A lone tryptophan lies among the helices that form the binding site on *Dictyostelium discoideum* ENY2, a transcription and mRNA export factor. Aliphatic side chains, lysines and arginines make up much of the surrounding surface. All structures and effects reported here were predicted by a model and, though plausible, have not been checked by experiment.

The target sequence was: MASTTTTILPKDHIKLRSTIHQKLIESGEKERLKVLLKSKLVEGGWRDEVKIACREYIKNNQNENFKIEDLIALITPIAKKKVPPQVKADLIKRIRKFLGPNIQNHHHHHIHIQSNTPNSPHH

The starting design, a three-helix minibinder of 73 residues, was: MSEEEKEKESLIKKMKKSDKKIMKKIEKLFKKLLKGGMSKLDAKRYSADELVYSVEQEVISDIYIDIIVDEIV

The two are predicted to dock like this:
């Protein structure tokens, strides 16, 4: 570390995040990661637990209007709590591995990498 | 308004837009089931079961965004 002051500004951090997100979208990796996450949730019984919670909500609210917002708000925290830490860590590792050469090359070989992704961005 | 705030607001807006699509889909299903003669209670139960599948993509996207925002960058 040449200095104690970070060279990464908040705007550079946002641009890096946006670049990463866009690369994951264009490569199809975002969809592959989401499919993997879905598979892990299903293996853990996520759908059954959520269906039970929804049925209890409906049972307890038979005399009220059907409120979809309340069901969505109920489901989201349950699903997040059910994501195993290992699955989240695996997704992080896969994202970093997918992006690692581009990030390293951006710092060392900035000039000749920027347009090297056109071969199959639309798979 | 900062670029970071714009990005977070854009992500939140995408999530809320998907929520509205899910709400419309499930409301349409509920009304269709009632018109088909299903009891109000059974129509609610069936619609809620379908909500689980519809919300699944939204929940998965939310977790993905949390990783991108909080863990990678």
């Amino acid at each position: 570390m040449a200095s104690t002051t970070t060279t990464i500004l908040p705007k550079d951090h946002i641009k890096l995040r946006s670049t990463i997100h866009q690369k994951l979208i264009e490569s199809g990796e975002k969809e592959r990661l989401k499919v993997l996450l879905k598979s892990k949730l299903v293996e853990g019984g996520w759908r059954d637990e959520v269906k039970i919670a929804c049925r209890e909500y409906i049972k307890n609210n038979q005399n009220e209007n059907f409120k979809i917002e309340d069901l969505i708000a109920l489901i989201t925290p349950i699903a997040k709590k059910k994501v195993p830490p290992q699955v989240k860590a695996d997704l992080i590792k896969r994202i970093r591995k997918f992006l690692g050469p581009n990030i390293q090359n951006h710092h060392h070989h900035h000039i000749h990498i920027q347009s090297n992704t056109p071969n199959s961005p639309h798979h | 308004m900062s670029e970071e705030e714009k990005e977070k607001e854009s992500l939140i807006k995408k999530m809320k837009k998907s929520d509205k699509k899910i709400m419309k889909k499930i409301e349409k299903l509920f009304k269709k089931l009632l018109k088909g003669g299903m009891s109000k209670l059974d129509a609610k139960r069936y619609s809620a079961d379908e909500l689980v599948y519809s919300v699944e993509q939204e929940v998965i996207s939310d977790i993905y965004i949390d990783i991108i925002v909080d863990e990678i960058v």

Each design was made from, and compared with, the best so far, termed the working design. All mutations were in the binder.

The first design carried Y53→H/I60→Y in helix 2, and the modelled interface improved greatly. H53 gave up the tyrosine's contact with target R47, while Y60 stayed on target L37 and K38 but left K34. The pose shifted, and binder D19 gained a salt bridge to target K80. Neither mutation could be credited alone, and both were carried forward.

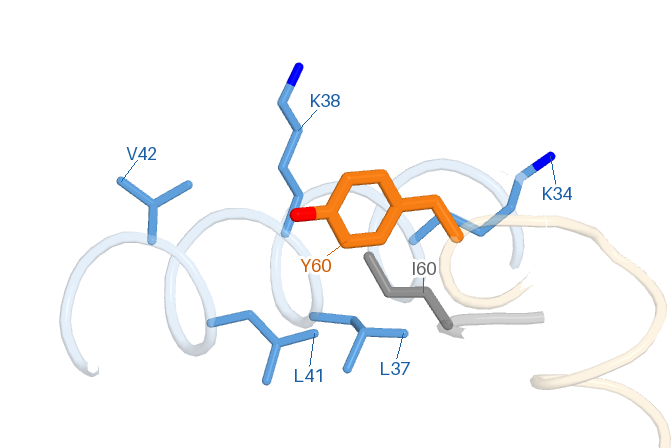
I60→Y is shown near target K34, L37 and K38, with the old side chain gray, the new one orange and target residues blue. Only one of the repeated predictions is pictured each time, with dashes for its possible hydrogen bonds; the text counts only contacts that most of the models share.

I72→M, in helix 3, left the prediction essentially unchanged and was not kept. Methionine lay against target I92 and I95, as isoleucine had, and also reached R96 without evident benefit.

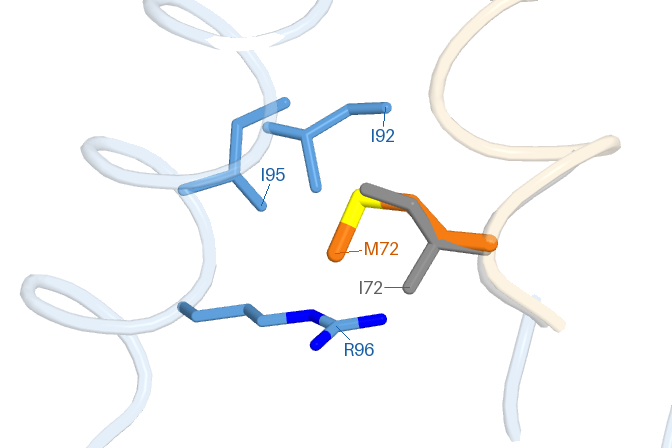
I72→M is shown with target I92, I95 and R96.

E3→W, in helix 1, was predicted to impair binding and was dropped. Tryptophan retained the glutamate's contact with target I14 and extended to P10, so the local contacts did not explain the decline.

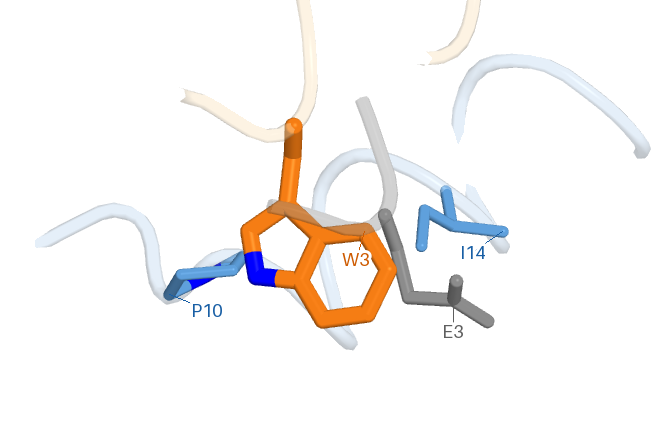
E3→W is shown by target P10 and I14, with the old binder overlaid on the new pose.

With Y64→M in helix 3, the modelled interface deteriorated sharply. Tyrosine had rested on target L37 and V83, whereas methionine only grazed L37, and binder E7 lost its salt bridge to target R17. The ring probably filled this hydrophobic patch better than a thin, flexible chain, and Y64 was retained.

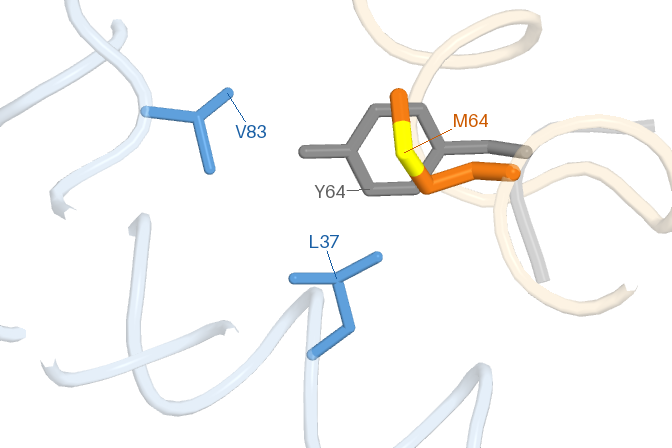
Y64→M is shown against target L37 and V83.

The predicted effect of D70→M, in helix 3, was positive. Aspartate had formed a salt bridge with target R17 and a hydrogen bond with H21; methionine kept only the packing against R17, while binder V69 moved onto target R17 and I20. Nonpolar contact along the arginine may have been worth more here than charge pairing. M70 entered the working design.

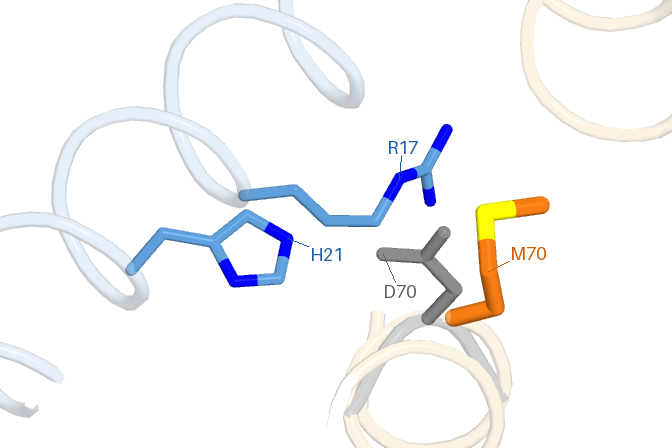
D70→M is shown beside target R17 and H21.

V73→D, at the binder's C-terminus, came out far behind in the prediction and was discarded. Valine had nestled against target H13, L16 and R17, but aspartate made only glancing contact, and binder E4 and E7 lost their salt bridges to R17. The position appeared to suit a carboxylate poorly, despite the nearby arginine.

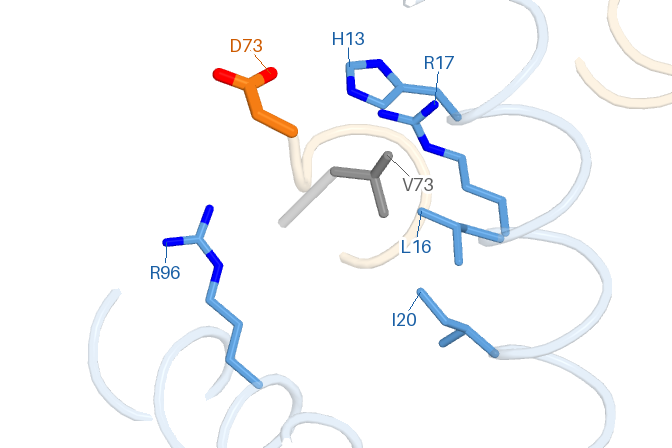
V73→D is shown among target H13, L16, R17, I20 and R96.

V59→L, in helix 2, was predicted to improve binding. Valine had scarcely reached target L37, L41 and V83, whereas leucine settled against V83 and the tryptophan, W46. The longer side chain presumably closed a hydrophobic gap, and it was adopted.

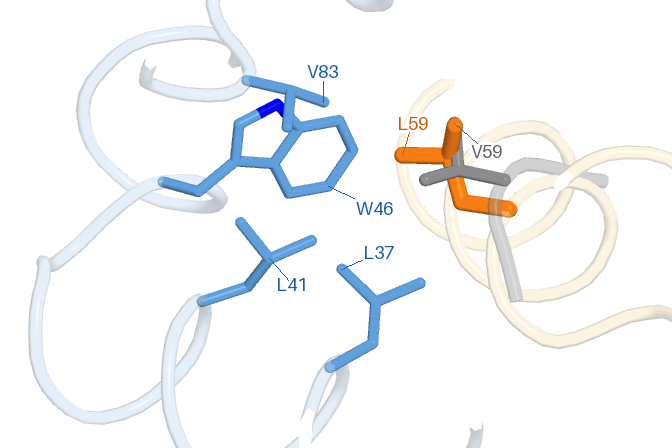
V59→L is shown among target L37, L41, W46 and V83.

K44→M/M70→F, in helices 2 and 3, had a neutral predicted effect and was set aside. M44 covered target I58 and F66, as lysine had. F70 stayed against target R17 and added a backbone hydrogen bond to it.

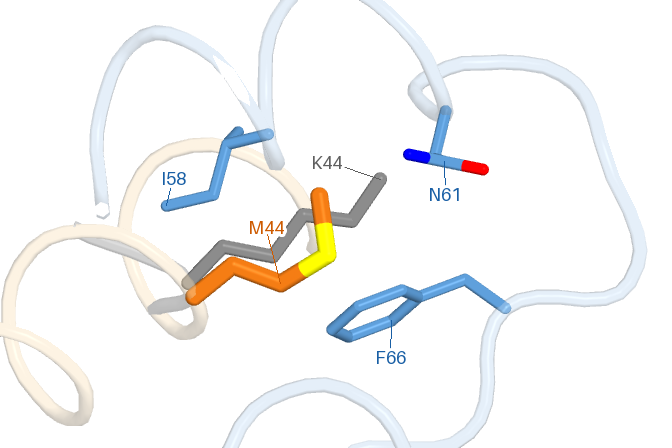
K44→M is shown with target I58, N61 and F66.

E27→H/D62→E/I72→M, spanning all three helices, came out level and was not retained. H27 replaced a like-charge approach to target E69 with a hydrogen bond. E62 paired with target K30 instead of K34, and M72 preserved the packing on target I92 and I95. Elsewhere, binder E4 lost its salt bridge to target R17, possibly offsetting any gain.

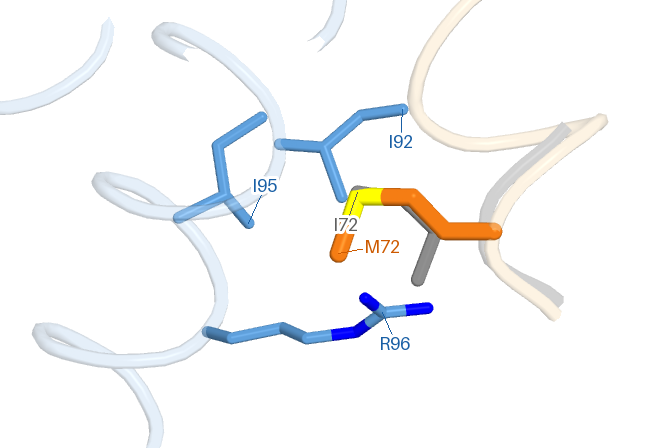
I72→M is shown near target I92, I95 and R96.

R45→F/D66→E, in helices 2 and 3, made little difference to the modelled interface. F45 removed a positive charge near target R55 and leaned on R55 and I58. E66 remained on target H21 but lacked the aspartate's salt bridge to K30. The changes may have cancelled, and neither was kept.

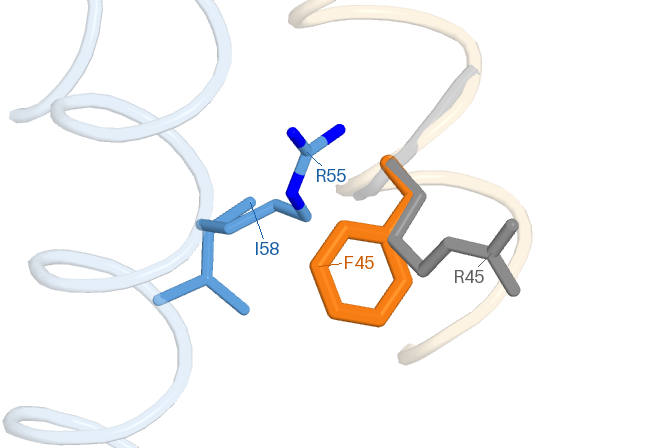
R45→F is shown beside target R55 and I58.

With I72→L, the prediction again held steady. Leucine kept contact with target I95 and exchanged I92 for R96, suggesting that this patch tolerated different hydrophobic shapes. Isoleucine stayed.

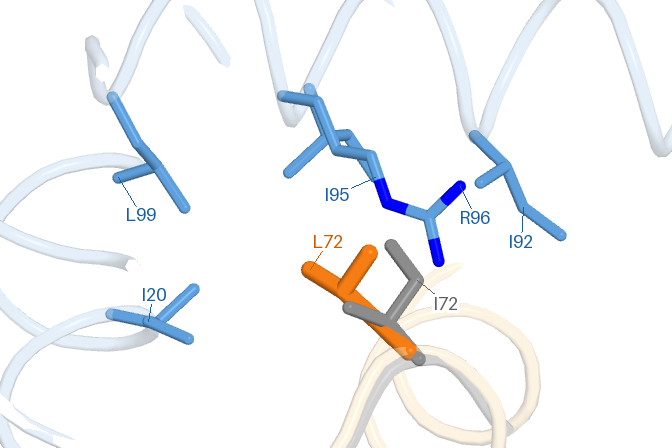
I72→L is shown among target I20, I92, I95, R96 and L99.

V55→L/E58→K/M70→Y produced no appreciable predicted change and was passed over. In helix 2, position 55 moved from target W46 to T76, and K58 turned a salt bridge with target K80 into a like-charge pairing. Y70 added a backbone hydrogen bond to target R17. A charge penalty could have masked a gain from the other mutations.

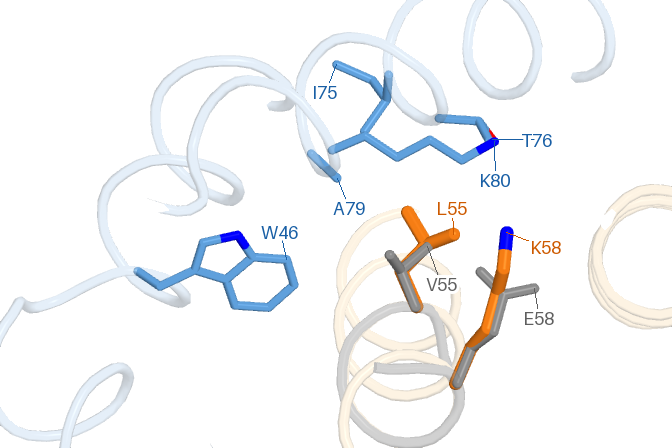
V55→L/E58→K is shown with target W46, T76, A79 and K80.

E3→Q/E58→Y came out even with the working design, which remained in place. Q3 still touched target I14, and Y58 rested against target K80, its packing perhaps compensating for the lost salt bridge.

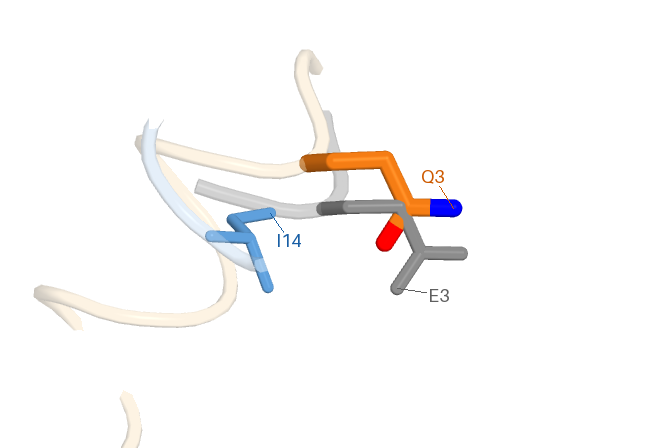
E3→Q is shown next to target I14.

For R45→Q/V52→L/E58→D, all in helix 2, the predicted effect was strongly negative. Q45 relieved the like-charge approach to target R55 and touched I58. However, L52 kept target V50 and K51 while losing W46 and R47, and both D58 and binder D19 lacked the earlier salt bridges to target K80. A poorly fitting leucine or a too-short aspartate could have been responsible; the set was rejected.

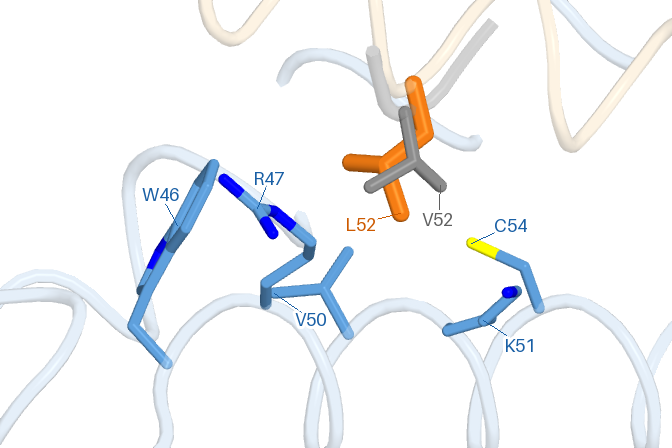
V52→L is shown among target W46, R47, V50, K51 and C54.

D62→E alone, at the start of helix 3, was neutral in the prediction and was not adopted. The longer acid moved away from target E31 and switched its salt bridge from K34 to K30, apparently an even trade.

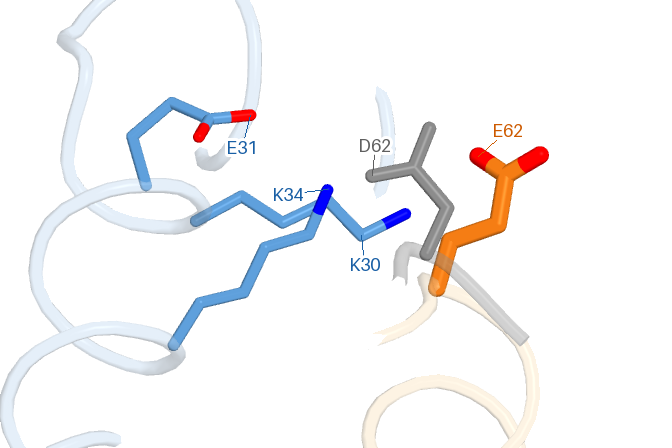
D62→E is shown with target K30, E31 and K34.

L41→T/Y60→I/V73→H left the modelled interface about as favorable as before and was not carried forward. T41, in helix 2, lost a marginal contact with target I58, and H73 merely brushed target R17 where valine had also met H13 and L16. I60 covered target L37 and K38 like tyrosine, suggesting that the ring was not essential.

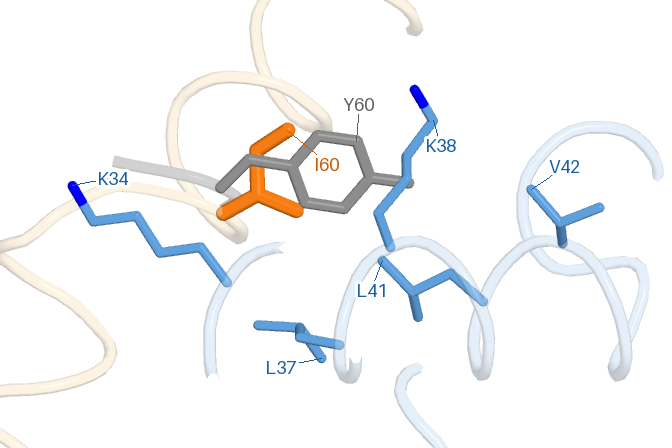
Y60→I is shown near target K34, L37, K38 and L41.

K44→M/V55→L/M70→F came out slightly ahead in the prediction and became the working design. M44 held target I58 and F66, L55 left target W46 for T76 and A79, and F70 added its backbone hydrogen bond to target R17. Because K44→M/M70→F alone had been neutral, the leucine's longer reach probably supplied the small gain in this combination.

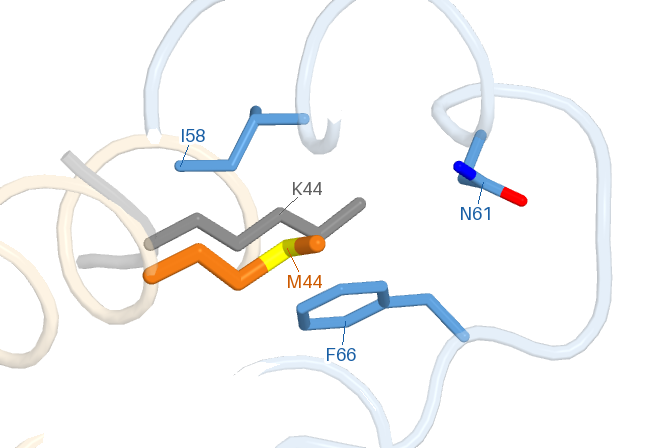
K44→M is shown against target I58, N61 and F66.

E7→I/E58→G/I72→V was predicted to impair binding slightly and was not kept. I7, in helix 1, still touched target R17 but could not form the salt bridge, and G58 lost the one to target K80. V72 preserved contact with target I92 and I95. The missing charge pairs, or glycine's weak helix propensity, may have contributed.

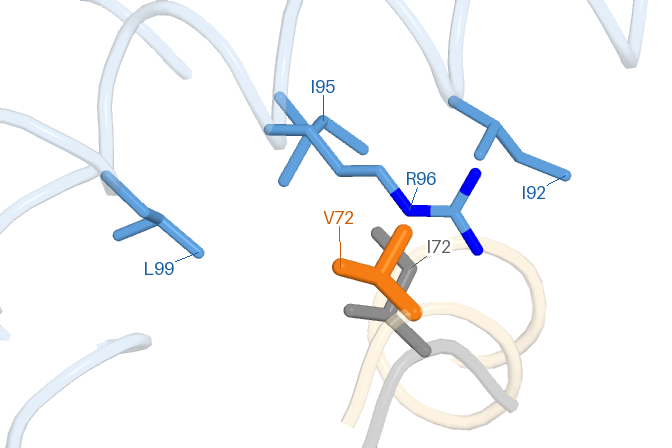
I72→V is shown among target I92, I95, R96 and L99.

The best design overall combined K44→M/Y53→H/V55→L/V59→L/I60→Y/D70→F. It came out far ahead of the start in the prediction, with a confidently modelled interface.

Its sequence was: MSEEEKEKESLIKKMKKSDKKIMKKIEKLFKKLLKGGMSKLDAMRYSADELVHSLEQELYSDIYIDIIVFEIV

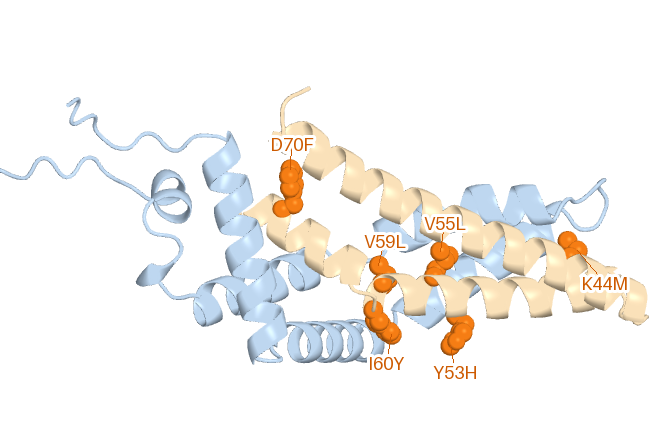
The final complex is shown with the target pale blue, the binder pale orange and side chains that differ from the start as orange spheres.

Overall, the predictions favored hydrophobic packing along binder helices 2 and 3. Single mutations supported leucine at 59 against target W46 and V83, tyrosine at 64 against target L37, a nonpolar residue at 70 along target R17, and valine over aspartate at 73. Grouped mutations gave less direct support for valine at 52, leucine at 55 and the H53/Y60 pair, although isoleucine at 60 and histidine at 73 were tolerated in combination. Binder position 72 accepted isoleucine, leucine or methionine. Around this core, binder E4 and E7 paired with target R17, and binder D19 and E58 with target K80, though E58 was replaceable in some combinations. The predictions argued against aspartate at binder positions 70 and 73, methionine at 64, tryptophan at 3, and combinations that stripped several salt bridges from target R17 or K80.